Target, phenolic acid decarboxylase from Bacillus: MTKQGRPHAAMISAGEILAVSSTNLRIALWKNTTTVKSLLHSGQALFIAWHGGAAYYVTLECEALPPLKEAKYERERFSCRVISVKEDRAKYADLTSGPAIQLHEPESVLKRWSETLEELKQ

Starting binder, a 64-residue minibinder: QDDFEQKVVVTDEKGRKQLVARARRDRKSNVVEGFGRLVNPYYPPPDAADDDDDDDQFAADAAQ

In silico complex, binder last:
């Protein structure tokens, strides 16, 4: 790794990223985190996901969206343009899953995710 | 909502559409795929050895 910048990684949950079109994603991130500070500084992100037997690396350029007037959640929202998509598929195997989580309080979490996704549309 | 489902479809630089992520809830176990990772470059300030914020996305979510 060069010393011009460090890689930084965070989890992004299903309720925190929305494809508003196939070329523009929006993401909602908790304020005052290294992820937000880094993204505000660089505007660069790599979204990594797993589906259909492969990993996908989606290169994004992101800019902050205006704050919402009456938000339920204190999120930094970003508009992210899709720059490129790379598929990473092994010849010897199919990827069967990405990371998985077990929700302790599914009703409240899924409600918050749905509301966060609605705020991302605004 | 009775079933949570989230899909991310993107168009690559050659105009091809690709479904890159899908999240669904398993009703019995309440397991959902974590969806993905976000990786970005971080440029700490010259004297940033003392970080003011240890938490990131998962940990900050638990604080809400």
């Amino acid at each position: 790794m060069t010393k011009q910048g460090r890689p930084h990684a965070a989890m992004i949950s299903a309720g925190e990223i929305l494809a508003v079109s196939s070329t523009n994603l929006r993401i909602a991130l908790w304020k005052n985190t290294t992820t937000v500070k880094s993204l505000l500084h660089s505007g660069q992100a790599l979204f990594i996901a797993w589906h259909g037997g492969a990993a996908y690396y989606v290169t994004l350029e992101c800019e902050a969206l205006p704050p919402l007037k009456e938000a339920k959640y204190e999120r930094e929202r970003f508009s992210c343009r899709v720059i490129s998509v790379k598929e990473d598929r092994a010849k010897y195997a199919d990827l069967t899953s990405g990371p998985a989580i077990q929700l302790h309080e599914p009703e409240s979490v899924l409600k918050r995710w749905s509301e966060t996704l609605e705020e991302l549309k605004q | 909502q009775d079933d949570f489902e989230q899909k991310v479809v993107v168009t690559d630089e050659k105009g091809r559409k690709q479904l890159v992520a899908r999240a669904r809830r398993d009703r019995k176990s309440n397991v959902v795929e974590g969806f993905g990772r976000l990786v970005n470059p971080y440029y700490p300030p010259p004297d940033a050895a003392d970080d003011d914020d240890d938490d990131d996305q998962f940990a900050a979510d638990a604080a809400q």

The site is broad. Binder strands pair with target segments H8–I12, L46–I48 and I101–L103, while side chains reach helix residues such as L110 and W113, and the binder's tail lies against W30. All structures and binding outcomes here are computed, not measured. Each step modifies the incumbent, the best design so far. Substituted residues are the binder's, and their contact partners are the target's.

Problem: V10 packs against L25, V58, V82 and V85, N40 pairs with H8's backbone, and D56 hydrogen-bonds to H8 and T35. Do V10→H, N40→D and D56→E tend to improve or spoil binding?

Solution: They spoil predicted binding badly, leaving no reliable pose. Polar histidine may suit that hydrophobic patch poorly, but the three effects cannot be separated.

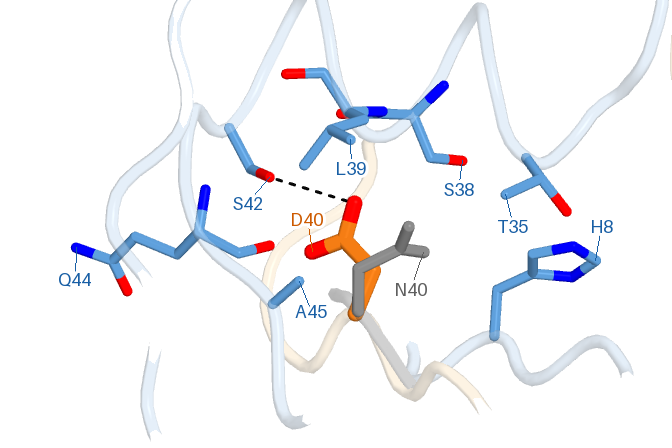
N40→D near target H8, T35 and A45, with the old side chain gray, the new orange and target residues blue. Dashes in these pictures mark polar contacts in a single prediction; the discussion ignores those that don't recur across predictions.

Problem: Loop residue F35 rests against S13, A14, I17 and F47. Make a call on F35→Q: keep, cut or indifferent?

Solution: Keep; predicted binding improves, and this becomes the incumbent. Q35 hydrogen-bonds to A14's backbone, as binder Q6 stops doing so, pairs with P99's backbone and touches I101. A flexible amide probably suits these backbone groups better than an aromatic ring does.

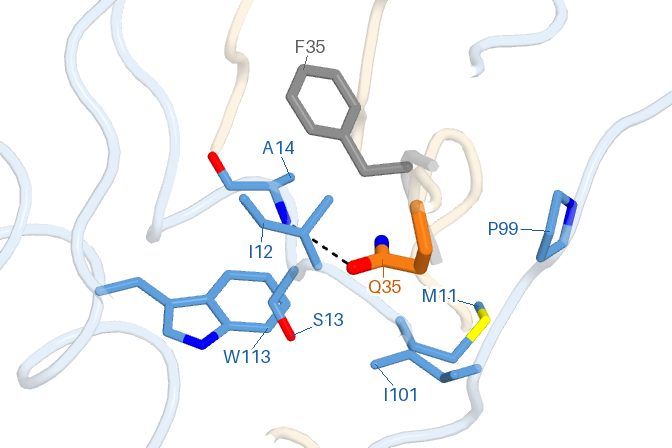
F35→Q among target S13, A14, P99 and I101.

Problem: S29 bonds to Q102, G36 pairs with I12, and R37 pairs with I48 while touching A9 and M11. How would affinity compare with S29→T, G36→S and R37→V?

Solution: Predicted affinity is higher, and all three carry forward. The backbone bonds persist, S36 adds F47, and V37 packs against M11, I48 and W50. Valine favors strands and plausibly suits this nonpolar surface, though no substitution is tested alone.

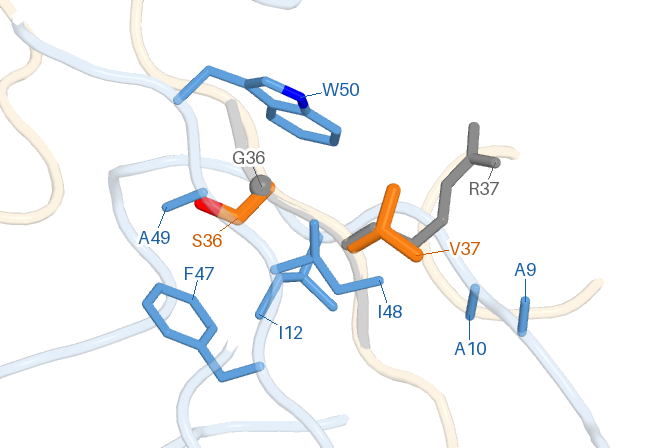
R37→V and G36→S beside target I12, F47, I48 and W50.

Problem: Q1 has no steady partner, Q57 bonds to W30 and T33, and D61 forms a salt bridge with R112. Would Q1→M, Q57→H and D61→Q hurt?

Solution: No, little effect is predicted, so the incumbent stays. M1 reaches P106 and E107, H57 trades T33 for E16, and Q61 loses the salt bridge. Gains and losses may cancel.

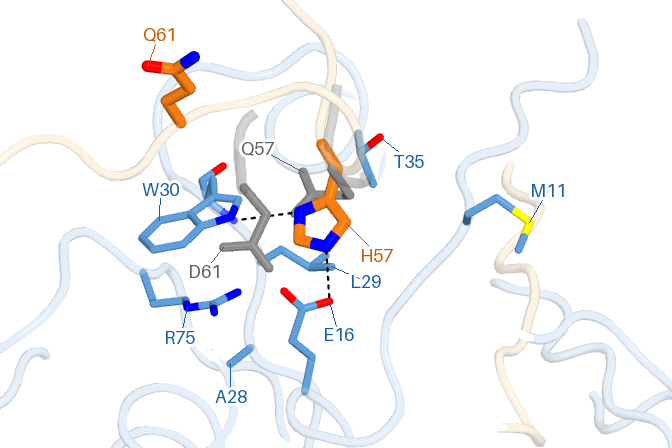
Q57→H and D61→Q near target E16, W30 and T35.

Problem: T11 bonds to S22, R22 leans on H51, and T29 bonds to Q102. Are T11→E, R22→Y and T29→I likely to improve or spoil binding?

Solution: They spoil predicted binding and are dropped. All three keep their partners, and E11 adds T23, so the contacts offer no clear explanation.

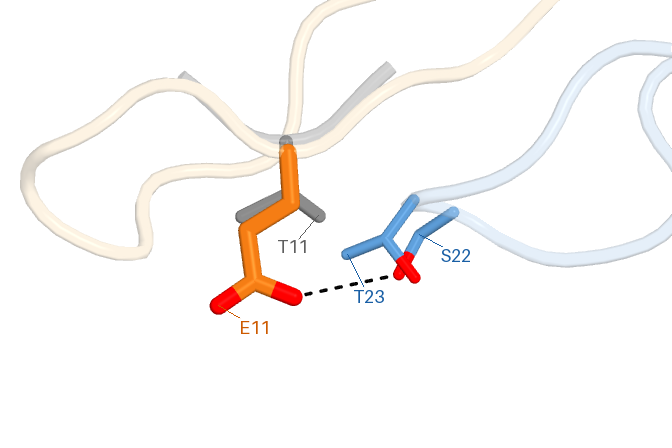
T11→E beside target S22 and T23.

Problem: Q1 is unengaged, N30 pairs with L103 and touches P106, and Y42 pairs with R6 and touches T34 and S38. Keep, cut or indifferent on Q1→G, N30→R and Y42→R?

Solution: Indifferent; predicted binding is flat, and the incumbent stands. G1 stays unengaged, R30 adds packing on L103, and R42 exchanges S38 for H8. Both backbone pairings survive, which may matter more than the side chains.

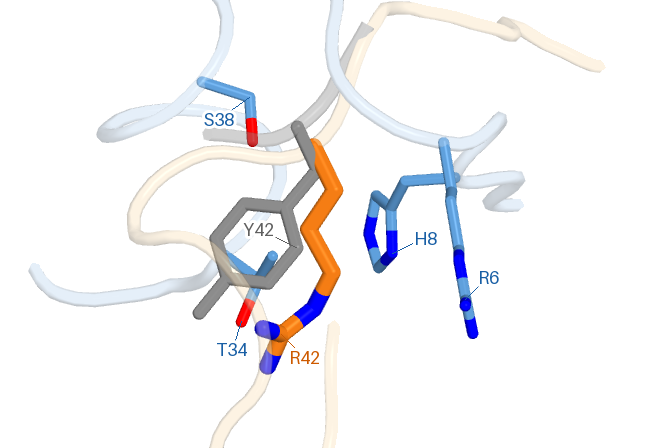
Y42→R near target R6, H8, T34 and S38.

Problem: Imagine changing only Y42→L, replacing the ring that meets R6, T34 and S38. How would affinity compare?

Solution: Predicted affinity is comparable, so tyrosine stays. L42 packs against R6 and H8 and retains the backbone bond, again suggesting that the ring is dispensable.

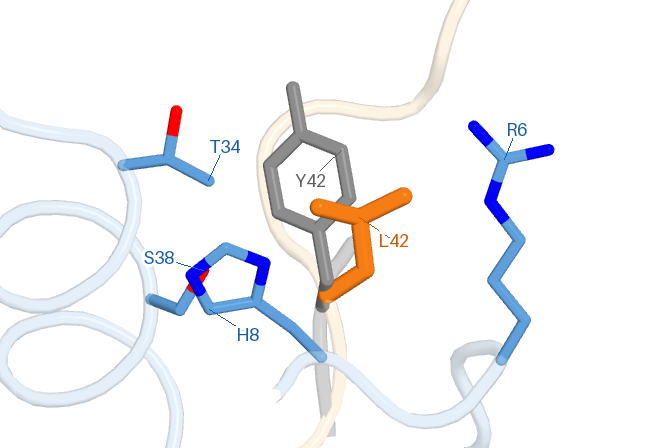
Y42→L near target R6, H8, T34 and S38.

Problem: Q1 has no lasting contact, N30 meets L103 and P106, and N40 meets H8 and A45. Would Q1→G, N30→R and N40→V hurt?

Solution: No real effect is predicted, and none is adopted. R30 adds a bond to H104's backbone, and V40 adds packing on H8, T35 and S38. Losses elsewhere, including binder T29's bond to Q102, may offset this.

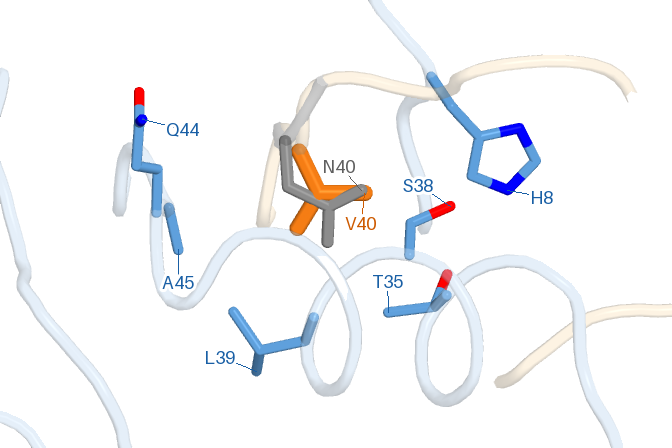
N40→V among target H8, T35, S38 and A45.

Problem: V20 packs against Y56 and V58, V32 against L103 and W113, and Q35 bonds to A14 and P99. Do V20→E, V32→R and Q35→V tend to help or harm?

Solution: They harm predicted binding severely, and no dependable pose emerges. Two charges on hydrophobic patches and the loss of a hydrogen-bonding amide are all plausible causes.

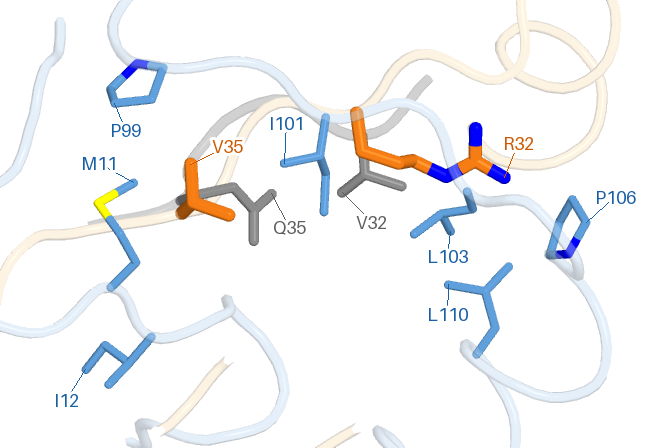
Q35→V and V32→R near target P99, I101 and L103.

Problem: Q6 bonds to I17's backbone and touches L117. What is the call on Q6→N?

Solution: Indifferent; predicted binding holds level, and glutamine remains. N6 keeps both partners and adds a bond to A14's backbone, so either amide appears to fit.

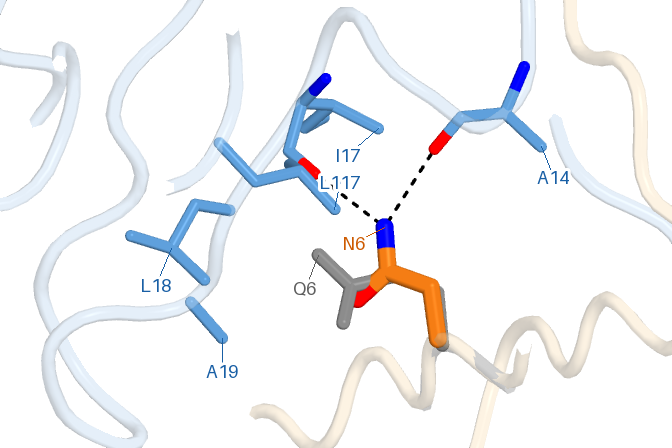
Q6→N beside target A14, I17 and L117.

Problem: V9 only grazes A19, S21 and S22, A21 brushes A49 and H51, and D61 pairs its charge with R112. How would a version with V9→I, A21→G and D61→E compare?

Solution: Predicted affinity is roughly unchanged, leaving the incumbent in place. I9 and G21 remain marginal, and E61 preserves the salt bridge, still near the like charge of E16. The chemistry hardly shifts.

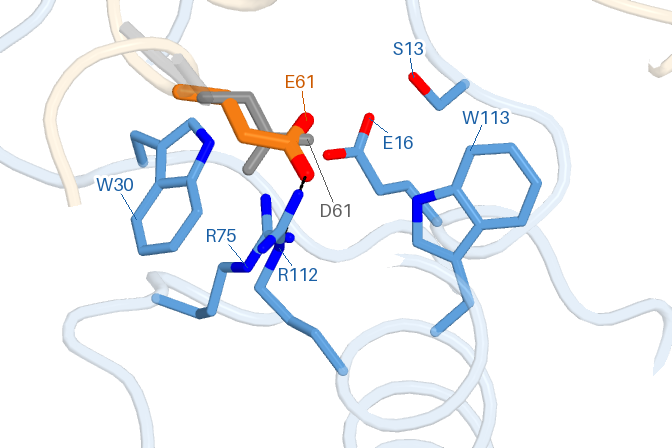
D61→E near target E16, W30 and R112.

Problem: Q18 hydrogen-bonds to Y56 and packs against it. Would Q18→R hurt?

Solution: No, it is predicted to make little difference and is set aside. R18 gives up Y56 for a salt bridge with E87, apparently an even trade.

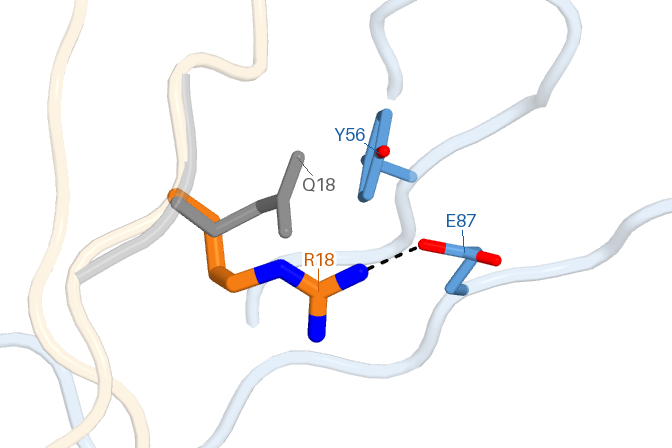
Q18→R with target Y56 and E87.

Problem: P41 sits against S42 and Q44. Does P41→E tend to improve or spoil binding?

Solution: It seems to do neither in the prediction, so proline stays. E41 merely skims G5, R6 and S38, suggesting that this side chain contributes little.

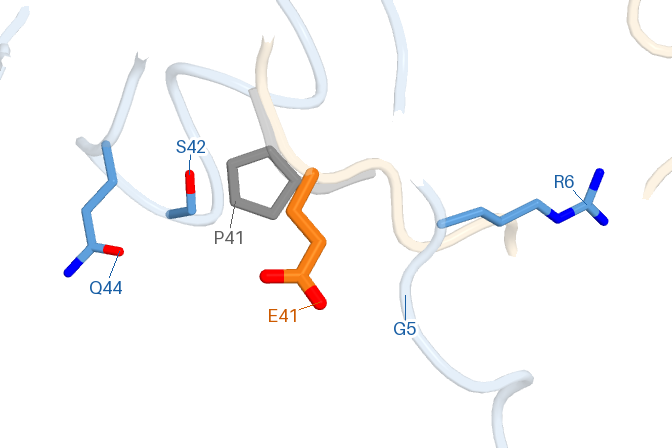
P41→E near target G5, R6, S42 and Q44.

Problem: In the tail, A60 touches W30. Keep, cut or indifferent on A60→R?

Solution: Indifferent; predicted binding is flat, and alanine is retained. R60 keeps W30 and bonds to K31's backbone, but binder D61 loses its W30 contact, perhaps cancelling the gain.

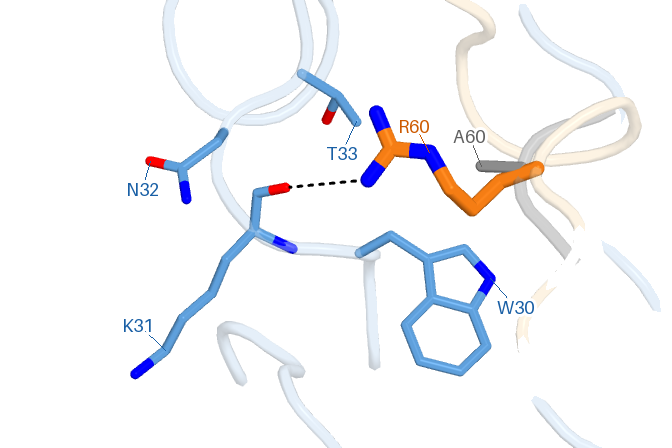
A60→R beside target W30 and K31.

Problem: Q18 bonds to Y56, R25 touches L110, and N40 meets H8 and A45. How would affinity compare with Q18→R, R25→Y and N40→V together?

Solution: Predicted affinity is higher, making this the incumbent. R18 reaches E87, Y25 covers L103, P106 and L110, and V40 packs against H8, S38, L39 and A45. Since R18 and V40 appear earlier without a gain, tyrosine on that nonpolar patch is a plausible contributor, but the combination may be what matters.

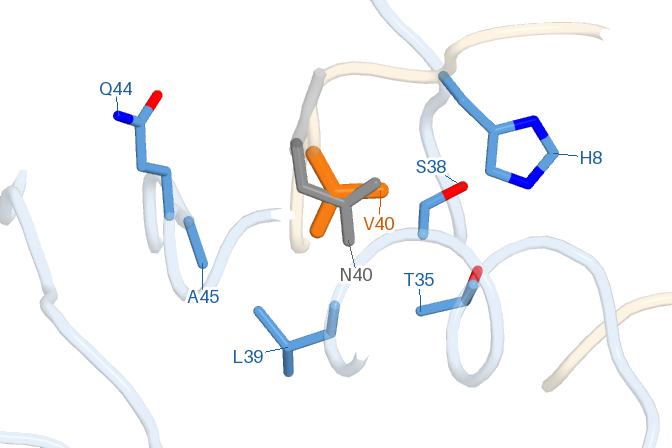
N40→V among target H8, S38, L39 and A45.

Problem: D12 touches V85, V20 packs against Y56 and V58, and N30 meets L103 and P106. Would D12→E, V20→M and N30→L hurt?

Solution: Yes, they are predicted to hurt and are discarded. L30 keeps its partners and M20 adds V85, but E12 disengages and binder E13 loses S84 and V85. Disturbing that turn may be the cost, though no single cause is isolated.

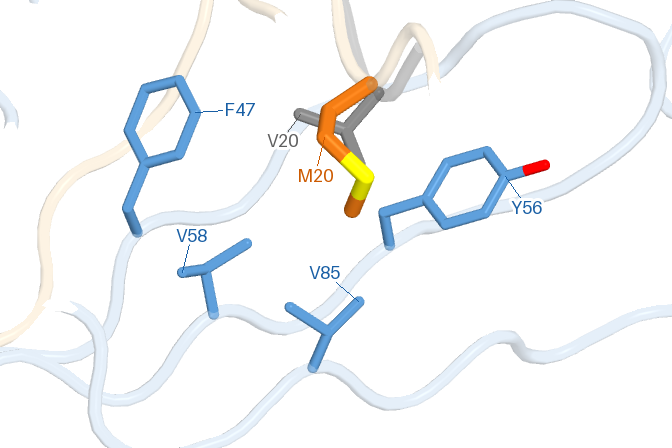
V20→M near target Y56, V58 and V85.

The best design overall carries S29→T, F35→Q, G36→S, R37→V, Q18→R, R25→Y and N40→V, and its predicted binding is far better than the starting binder's.

Final binder: QDDFEQKVVVTDEKGRKRLVARARYDRKTNVVEGQSVLVVPYYPPPDAADDDDDDDQFAADAAQ

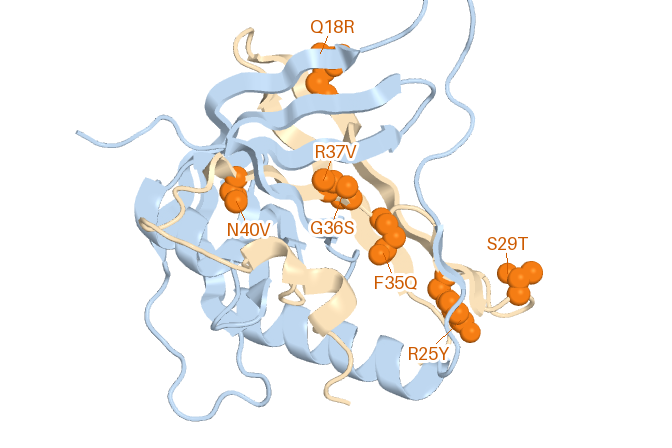
The final complex, with the target pale blue, the binder pale orange and side chains that differ from the start as orange spheres.

The predictions favor a binder that preserves backbone pairing at positions 30–42, against target R6–I12, L46–I48 and P99–L103. Glutamine at binder position 35 is the one individually demonstrated gain. Valines at 37 and 40, serine at 36 and tyrosine at 25 belong to favored combinations, consistent with packing against largely nonpolar target surfaces.

The best design also retains hydrophobic binder residues F4, V10, V20, V32 and L38, and polar anchors at T11, D56 and Q57. Binder positions 6, 18, 41, 42 and 60 tolerate the alternatives tried, and an extra hydrogen bond or salt bridge is no guarantee of a gain. With the caution that these changes occur only in groups, the predictions argue against polar or charged side chains at binder positions 10, 20 and 32, and against disturbing the D12–E13 turn beside target V85.